Nanobody variants against a cupin type-2 domain-containing protein

A loop methionine, held by both its side chain and its backbone, marks the binding site on this target, a bacterial cupin type-2 domain-containing protein. All structures and binding effects here are inferred by computation rather than observed.

Target: MNVIRLKDAPTYHPPGHVDMRCLRVQGKEAGPSDGLVMNLCHLLPGGSTGMDASPVEKMYLVLEGRVTISNGETEVELDRWDSVRIAAHEPRLVENRTNVPATVLLAMPDPARPAPS

Starting nanobody: EVQLVESGGGLVQAGGSLRLFCAASGFDFSDYTLAWLRQAPGKRREWVALINTEGVTAYAKSVKDRFTISRDNAKNTVSLQMNSLKPEDTAIYFCAKDYGGGGRASRSWGQGTQVTVSS

A model of the two together, with the target as the first chain:
Amino acid sequence: MNVIRLKDAPTYHPPGHVDMRCLRVQGKEAGPSDGLVMNLCHLLPGGSTGMDASPVEKMYLVLEGRVTISNGETEVELDRWDSVRIAAHEPRLVENRTNVPATVLLAMPDPARPAPS
Amino acid sequence: EVQLVESGGGLVQAGGSLRLFCAASGFDFSDYTLAWLRQAPGKRREWVALINTEGVTAYAKSVKDRFTISRDNAKNTVSLQMNSLKPEDTAIYFCAKDYGGGGRASRSWGQGTQVTVSS
């Protein structure tokens, strides 16, 4: 059992993120895992990930506020407890277009730990 | 002073091919996601393709399997190979650093290069 208190969670800074604070909650620098990574990202008003893609799927869950998520074709607004799955190699932009902070949970496989064949 | 200079546009017949190039300077090229955007007359600028710092690519549905983005970090260039061109691909094409949607996202792109596809 590995416990991370939010006050002790490591920060990380993905390229292209603007006005965001991202925390590793479990996995990678936050402790051991067999293949899962869980992150918490705070978005200030106007905060954005930028458009990017990943070799692994990502799942976003809104914990607070409202975010807009785009794959370059479709835009959706997600409220608290709404979720979305983004496929591997699918483009993704997450943006806070509101005047208040938002918070999302990101769950993904660890790209450095491919699944057993 | 971020600079992005697009080239390689022109007039081509439907079904033809073009290769676009973008020369970048004024930033640490290998540290950023690069993208191609396009804007047709009377339409908003739309995303076409991206390639990130790890070489992961993604494409708009309308160009997938016809266009290929690549980057050369040694030469600070990104390119777009466009095959099986359609009249709908007619647009000004822009190279971009860190494409973001709205908000305060960095929006650095060049002057663009015109691609015209005749039927």

Numbering is sequential along each chain, not by an antibody scheme. All mutations are in the binder, and each variant is compared with the parent sequence, the best design so far.

Q: Binder Asp31 grazes target Pro15, while Tyr99 packs against target Met51 and hydrogen-bonds to it, backbone to backbone. Does mutating aspartate 31 to leucine and tyrosine 99 to isoleucine favour binding or disfavour it?

A: Neither, by prediction, so the parent stays. The same contacts persist, suggesting that they do not require an aromatic ring.

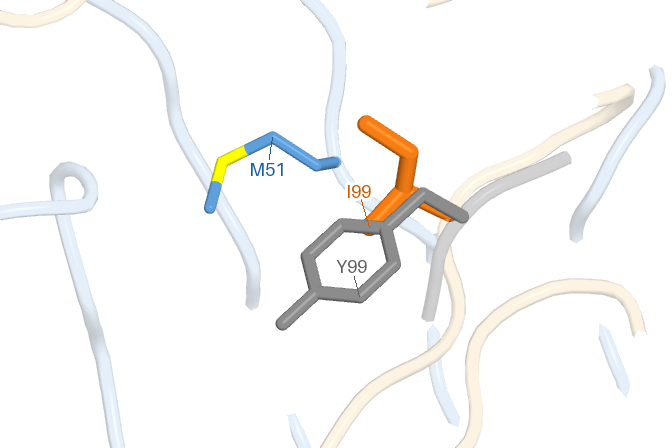
Tyrosine 99 to isoleucine beside target Met51, with the old side chain gray, the new one orange and the target blue. These views use one predicted model apiece and draw its polar contacts as dashes; the text counts only contacts that most of the models share.

Q: Binder Ala58 rests on target Pro91, and Tyr99 on target Met51. Does mutating alanine 58 to glycine and tyrosine 99 to isoleucine raise, lower or preserve binding?

A: It lowers predicted binding. Gly58 only brushes target Ala53 and His89, and Ile99 meets Met51 without the backbone bond. Either loss may loosen the fit.

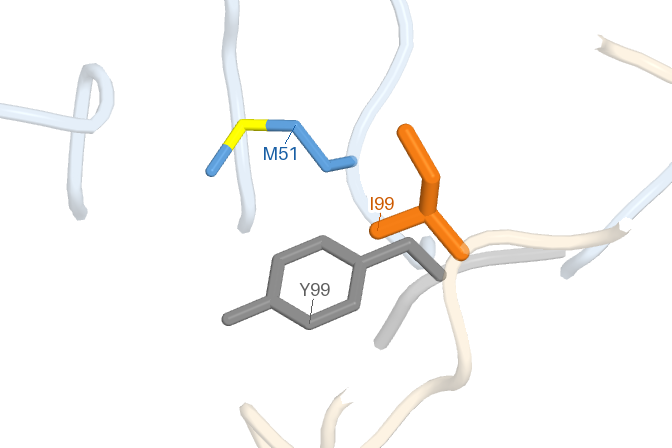
Tyrosine 99 to isoleucine beside target Met51.

Q: Binder Tyr99 holds target Met51, and Gly101 skims target Leu93 and Glu95. Would you expect tyrosine 99 to arginine with glycine 101 to glutamine to destabilise the complex?

A: Yes, it is predicted to be destabilised. Arg99 bonds to the target's Gly16 backbone and packs against Gly16 and Gly50, while Gln101 makes only glancing contacts. These probably cannot replace the hold on Met51.

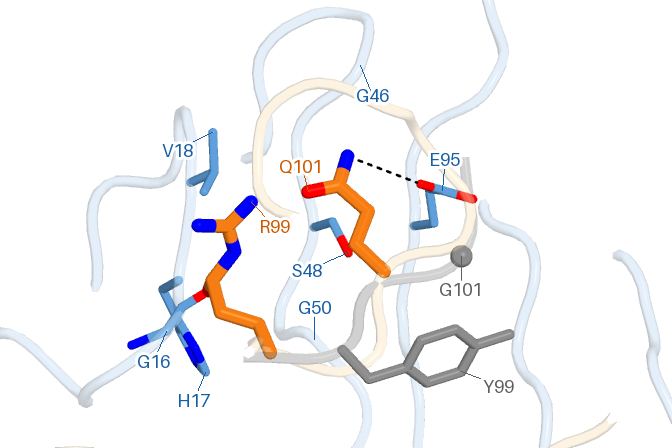
Tyrosine 99 to arginine and glycine 101 to glutamine near target Gly16, Val18 and Gly50.

Q: Binder Val56 lies against target Ala53, Ser54 and Pro55, and Gly101 skims target Leu93 and Glu95. Does valine 56 to proline with glycine 101 to alanine confer improved recognition?

A: No; modelled recognition is about the same. Pro56 keeps Ser54 and Pro55, and Ala101 touches little. Binder Leu50 picks up Ala53 and Thr33 engages target Asp52, perhaps compensating.

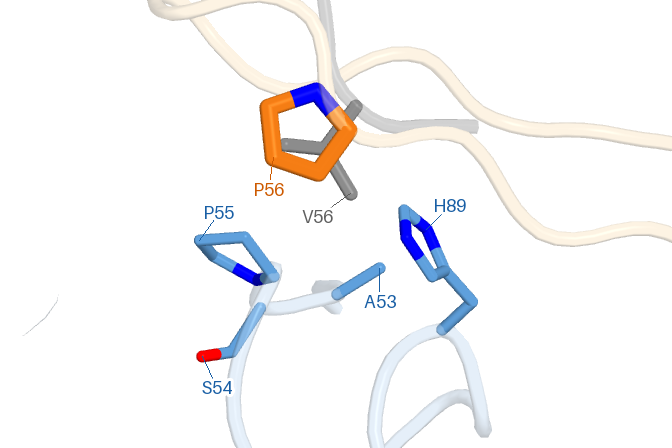
Valine 56 to proline near target Ala53, Ser54 and Pro55.

Q: Binder Ala58 sits on target Pro91, and Ser106 has no lasting contact. How is binding affected by alanine 58 to methionine with serine 106 to methionine?

A: Very negatively, in the prediction. No reliable pose emerges. Methionine may be too large beside Pro91, though neither mutation is tested alone.

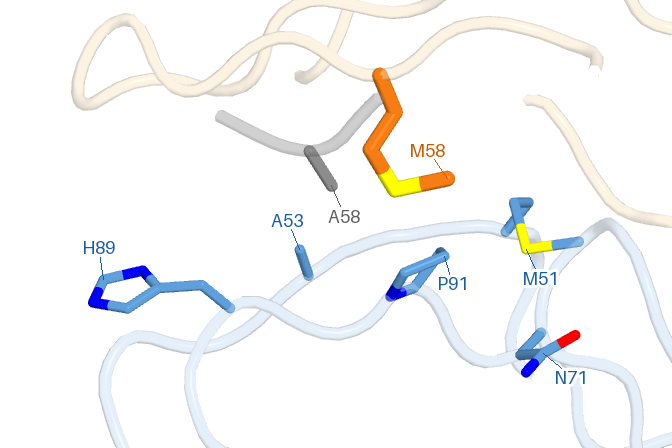
Alanine 58 to methionine near target His89 and Pro91.

Q: Binder Leu50 covers target Met51 and Asp52, and Tyr99 also holds Met51. If we introduce leucine 50 to serine and tyrosine 99 to methionine, should the binder improve?

A: No, expect a steep decline. The binder cannot be placed with confidence, possibly because two of Met51's packing partners change together.

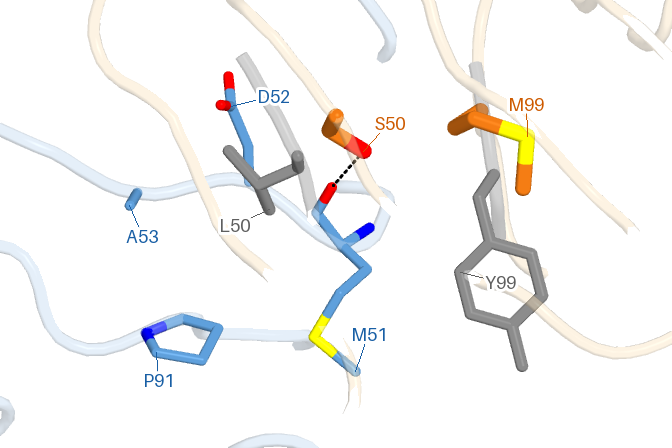
Leucine 50 to serine and tyrosine 99 to methionine near target Met51 and Asp52.

Q: Binder Leu50 covers target Met51 and Asp52, while Asn52 hydrogen-bonds to the target's Asp52 and Ala53 backbone. Does leucine 50 to tryptophan with asparagine 52 to histidine favour binding or disfavour it?

A: It strongly disfavours predicted binding. The pose is uncertain, but two bulky rings plausibly crowd the loop and disrupt its hydrogen bonds.

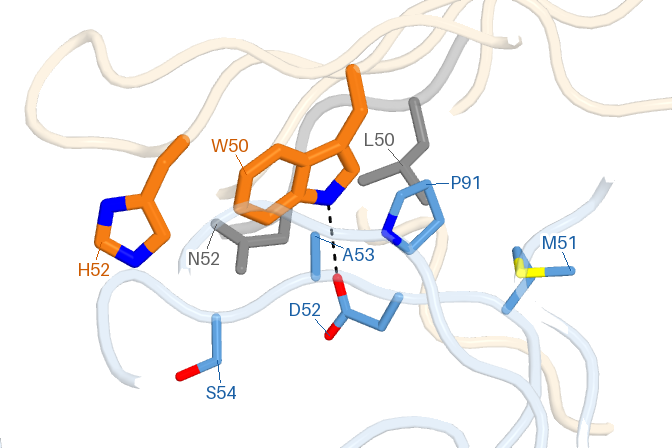
Leucine 50 to tryptophan and asparagine 52 to histidine near target Met51, Asp52 and Ala53.

Q: Binder Leu50 and Tyr99 share target Met51. Does leucine 50 to alanine with tyrosine 99 to tryptophan raise, lower or preserve binding?

A: It lowers computed binding sharply, leaving no trustworthy contacts to read. Enlarging one partner apparently cannot make up for shrinking the other.

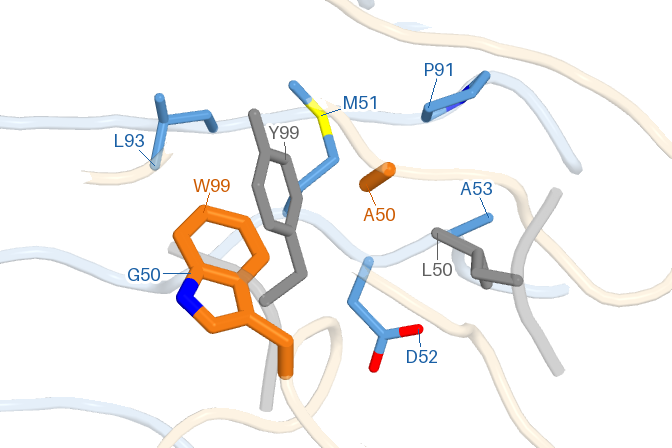
Leucine 50 to alanine and tyrosine 99 to tryptophan near target Met51, Asp52 and Leu93.

Q: Binder Val56 lies along target Ala53 to Pro55, and Arg104 forms a salt bridge with target Asp19. Would you expect valine 56 to threonine with arginine 104 to lysine to destabilise the complex?

A: No, predicted stability stays about the same. Thr56 retains Ala53 and Ser54, while Lys104 has no lasting contact, so the Asp19 bridge seems dispensable here.

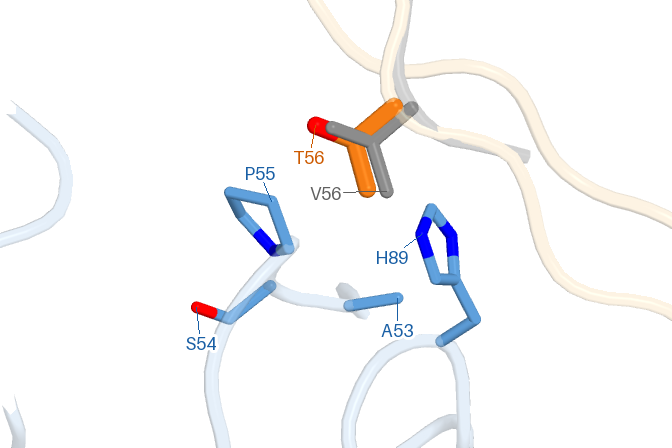
Valine 56 to threonine near target Ala53, Ser54 and Pro55.

Q: Binder Thr33 grazes target Met51 and Asp52, and Gly101 skims target Leu93 and Glu95. Does threonine 33 to isoleucine with glycine 101 to asparagine confer improved recognition?

A: Yes, predicted recognition improves, and this becomes the parent sequence. Ile33 in CDR1 packs against Asp52, and Asn101 in CDR3 bonds to the target's Gly16 backbone. Either firmer contact could contribute.

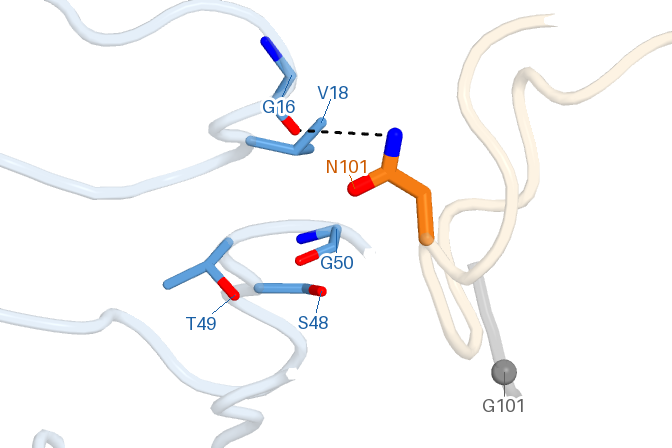
Glycine 101 to asparagine near target Gly16 and Ser48, with the old binder laid onto the new pose.

Q: Binder Gly102 brushes target Ser48 and Glu95, and Gly103 has no regular partner. How is binding affected by glycine 102 to serine with glycine 103 to asparagine?

A: It isn't, really, as modelled. Ser102 bonds to the target's Glu95 and Gly46 backbone, and Asn103 grazes Glu95. The contacts do not explain why no gain follows.

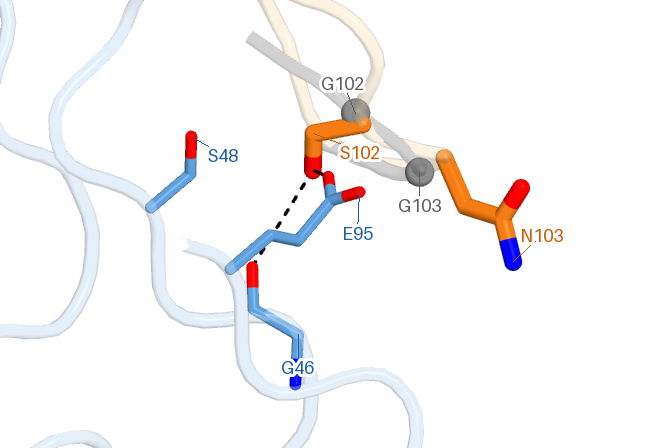
Glycine 102 to serine and glycine 103 to asparagine near target Gly46, Ser48 and Glu95.

Q: Binder Gly100 lightly touches target Ser48, Gly50, Met51 and Leu93, while Arg104 packs against target Val18 and bridges to Asp19. If we introduce glycine 100 to serine and arginine 104 to lysine, should the binder improve?

A: No, expect a decline. Ser100 bonds to Ser48, the binder's Gly102 backbone bonds to target Glu95, and Lys104 keeps the bridge. Lost Val18 packing may count, but the contacts give no clear reason.

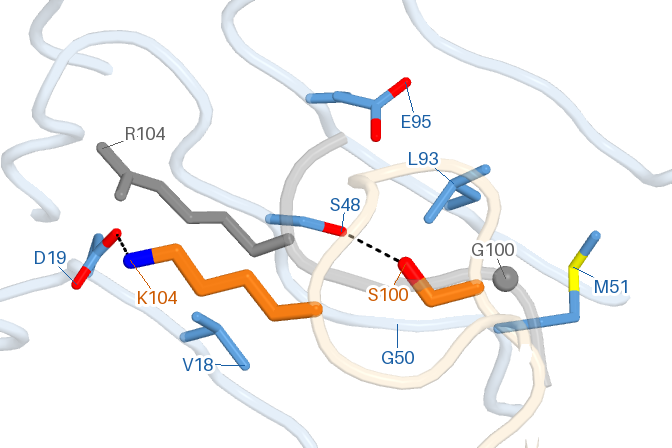
Glycine 100 to serine and arginine 104 to lysine near target Val18, Asp19 and Ser48.

Q: Binder Asn101 bonds to the target's Gly16 backbone, and Gly102 brushes target Ser48 and Glu95. Does asparagine 101 to glycine with glycine 102 to arginine favour binding or disfavour it?

A: It favours predicted binding, and both mutations are carried forward. Gly101 only skims target Leu93, and Arg102 has no settled contact. Binder Arg104 now bonds to the Gly16 backbone and Ser48, so the benefit may come from rearranging CDR3.

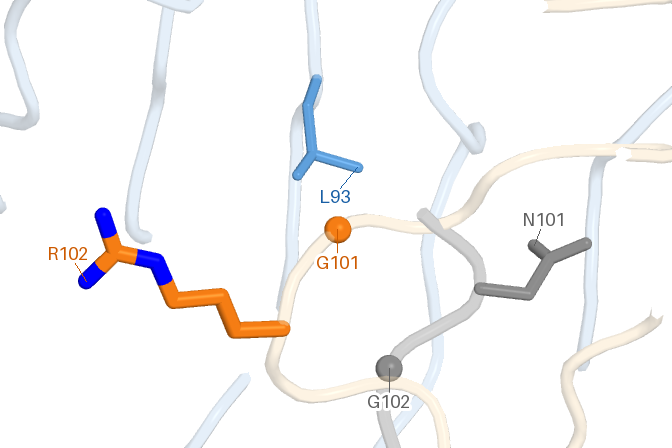
Asparagine 101 to glycine and glycine 102 to arginine near target Leu93, with the old binder laid onto the new pose.

Q: Binder Ile33 packs against target Pro15 and Asp52, and Gly100 grazes target Gly50, Met51 and Leu93. Does isoleucine 33 to threonine with glycine 100 to lysine raise, lower or preserve binding?

A: It lowers modelled binding. Lys100 bonds to target Gly16 and Ser48 and lies against Val18. However, Thr33 hardly reaches the target, binder Thr53 leaves Pro15, and binder Arg104 trades Gly16 and Ser48 for Asp19 and Gly46. The lost packing may outweigh the gains.

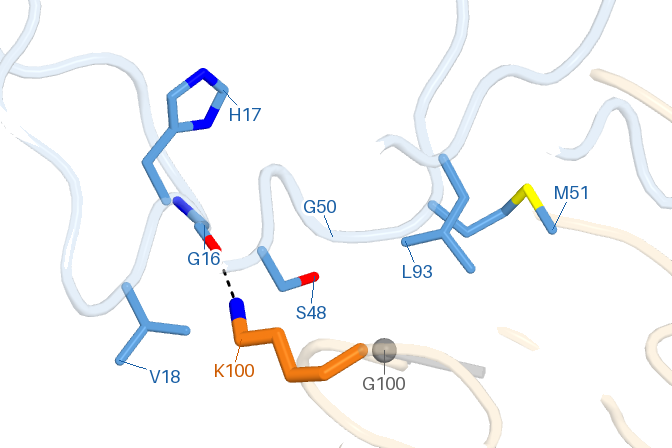
Glycine 100 to lysine near target Gly16, Val18 and Ser48.

Q: Binder Leu50 covers target Met51 and Asp52, and the Thr57 backbone bonds to target His89. Would you expect leucine 50 to asparagine with threonine 57 to serine to destabilise the complex?

A: Yes, severe destabilisation is predicted. Asn50 still meets Met51 and bonds to its backbone, but Ser57 loses His89, and binder Asn52 and Val56 release target Ala53. Despite new contacts elsewhere, CDR2 seems less well seated.

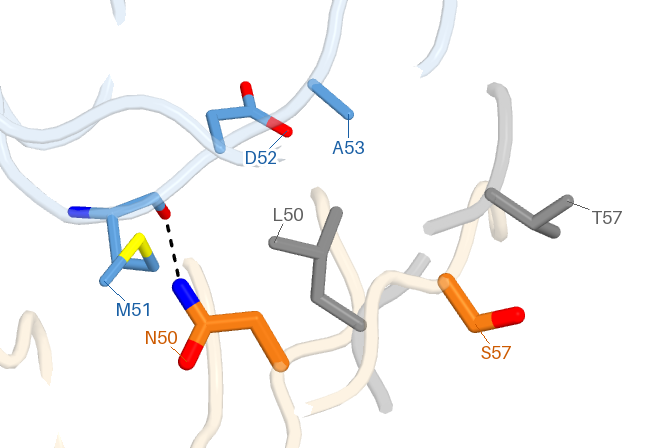
Leucine 50 to asparagine and threonine 57 to serine near target Met51, Asp52 and Ala53.

Q: Binder Gly100 grazes target Gly50, Met51 and Leu93, and Arg107 makes no lasting contact. Does glycine 100 to arginine with arginine 107 to glycine confer improved recognition?

A: Yes, computed recognition improves, giving a new parent sequence. Arg100 packs against target Val18 and takes over the bonds to target Gly16 and Ser48 from binder Arg104. Binder Arg102 and Arg104 both form salt bridges with target Glu95. Arginine's reach and multiple hydrogen-bond donors probably suit this spot, although Gly107, still out of contact, may help indirectly.

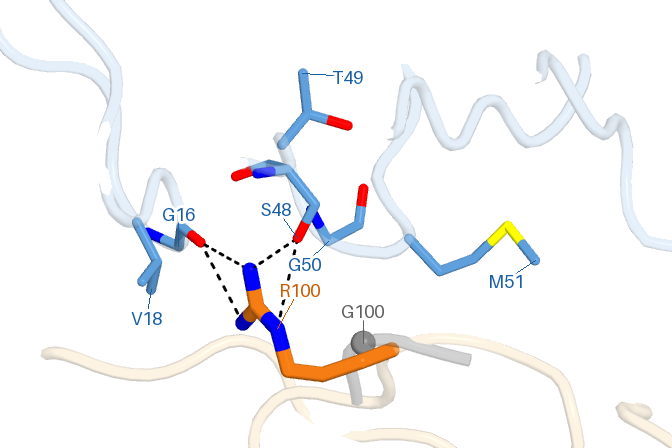
Glycine 100 to arginine near target Gly16, Val18 and Ser48.

Q: Binder Val56 lies along target Ala53 to Pro55, and Tyr99 holds target Met51. How is binding affected by valine 56 to threonine with tyrosine 99 to isoleucine?

A: Negatively, by prediction. Both positions keep their contacts and binder Trp47 gains Met51, but Arg100 loses its bond to the target's Ser48 backbone and Arg104 its bridge to target Glu95. Mutations tolerated in earlier pairings may disturb this CDR3 arrangement.

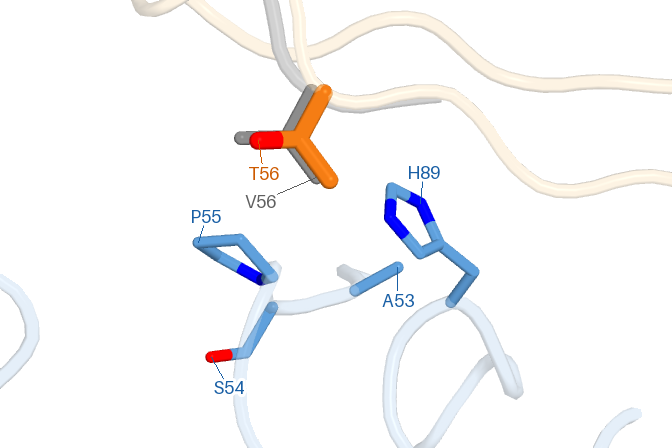
Valine 56 to threonine near target Ala53, Ser54 and Pro55.

The best design, predicted to bind far better than the start, carries threonine 33 to isoleucine, glycine 100 to arginine, glycine 102 to arginine and arginine 107 to glycine. Its interface is modelled with confidence.

Final nanobody: EVQLVESGGGLVQAGGSLRLFCAASGFDFSDYILAWLRQAPGKRREWVALINTEGVTAYAKSVKDRFTISRDNAKNTVSLQMNSLKPEDTAIYFCAKDYRGRGRASGSWGQGTQVTVSS

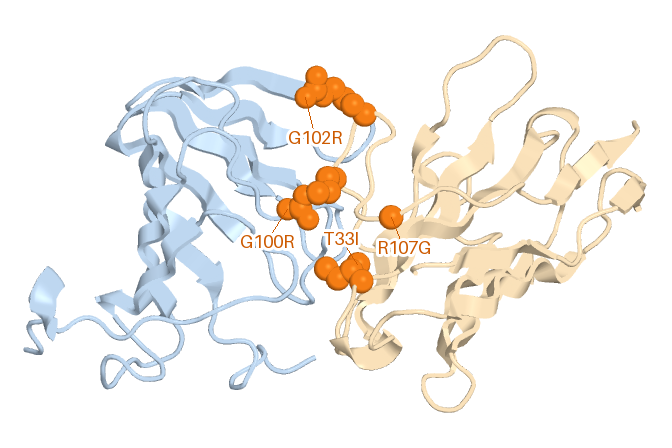
The final complex, with the target pale blue, the binder pale orange and side chains that differ from the start as orange spheres.

The predictions favour hydrophobic packing around target Met51 and Asp52 from binder Ile33, Leu50 and Tyr99, secured by hydrogen bonds from binder Asn52 and the Tyr99 backbone. Binder Trp47 and a small Ala58 cover target Pro91, Val56 follows target Ala53 to Pro55, and the Thr57 backbone holds target His89. In CDR3 they favour long, positive side chains: Arg100 reaching target Gly16, Val18 and Ser48, and Arg102 and Arg104 pairing with target Glu95.

Although mutations come in pairs, the predictions argue against replacing binder Leu50, resizing Ala58 or giving up the backbone bond to target Met51. They favour extra polar contacts where this existing packing survives.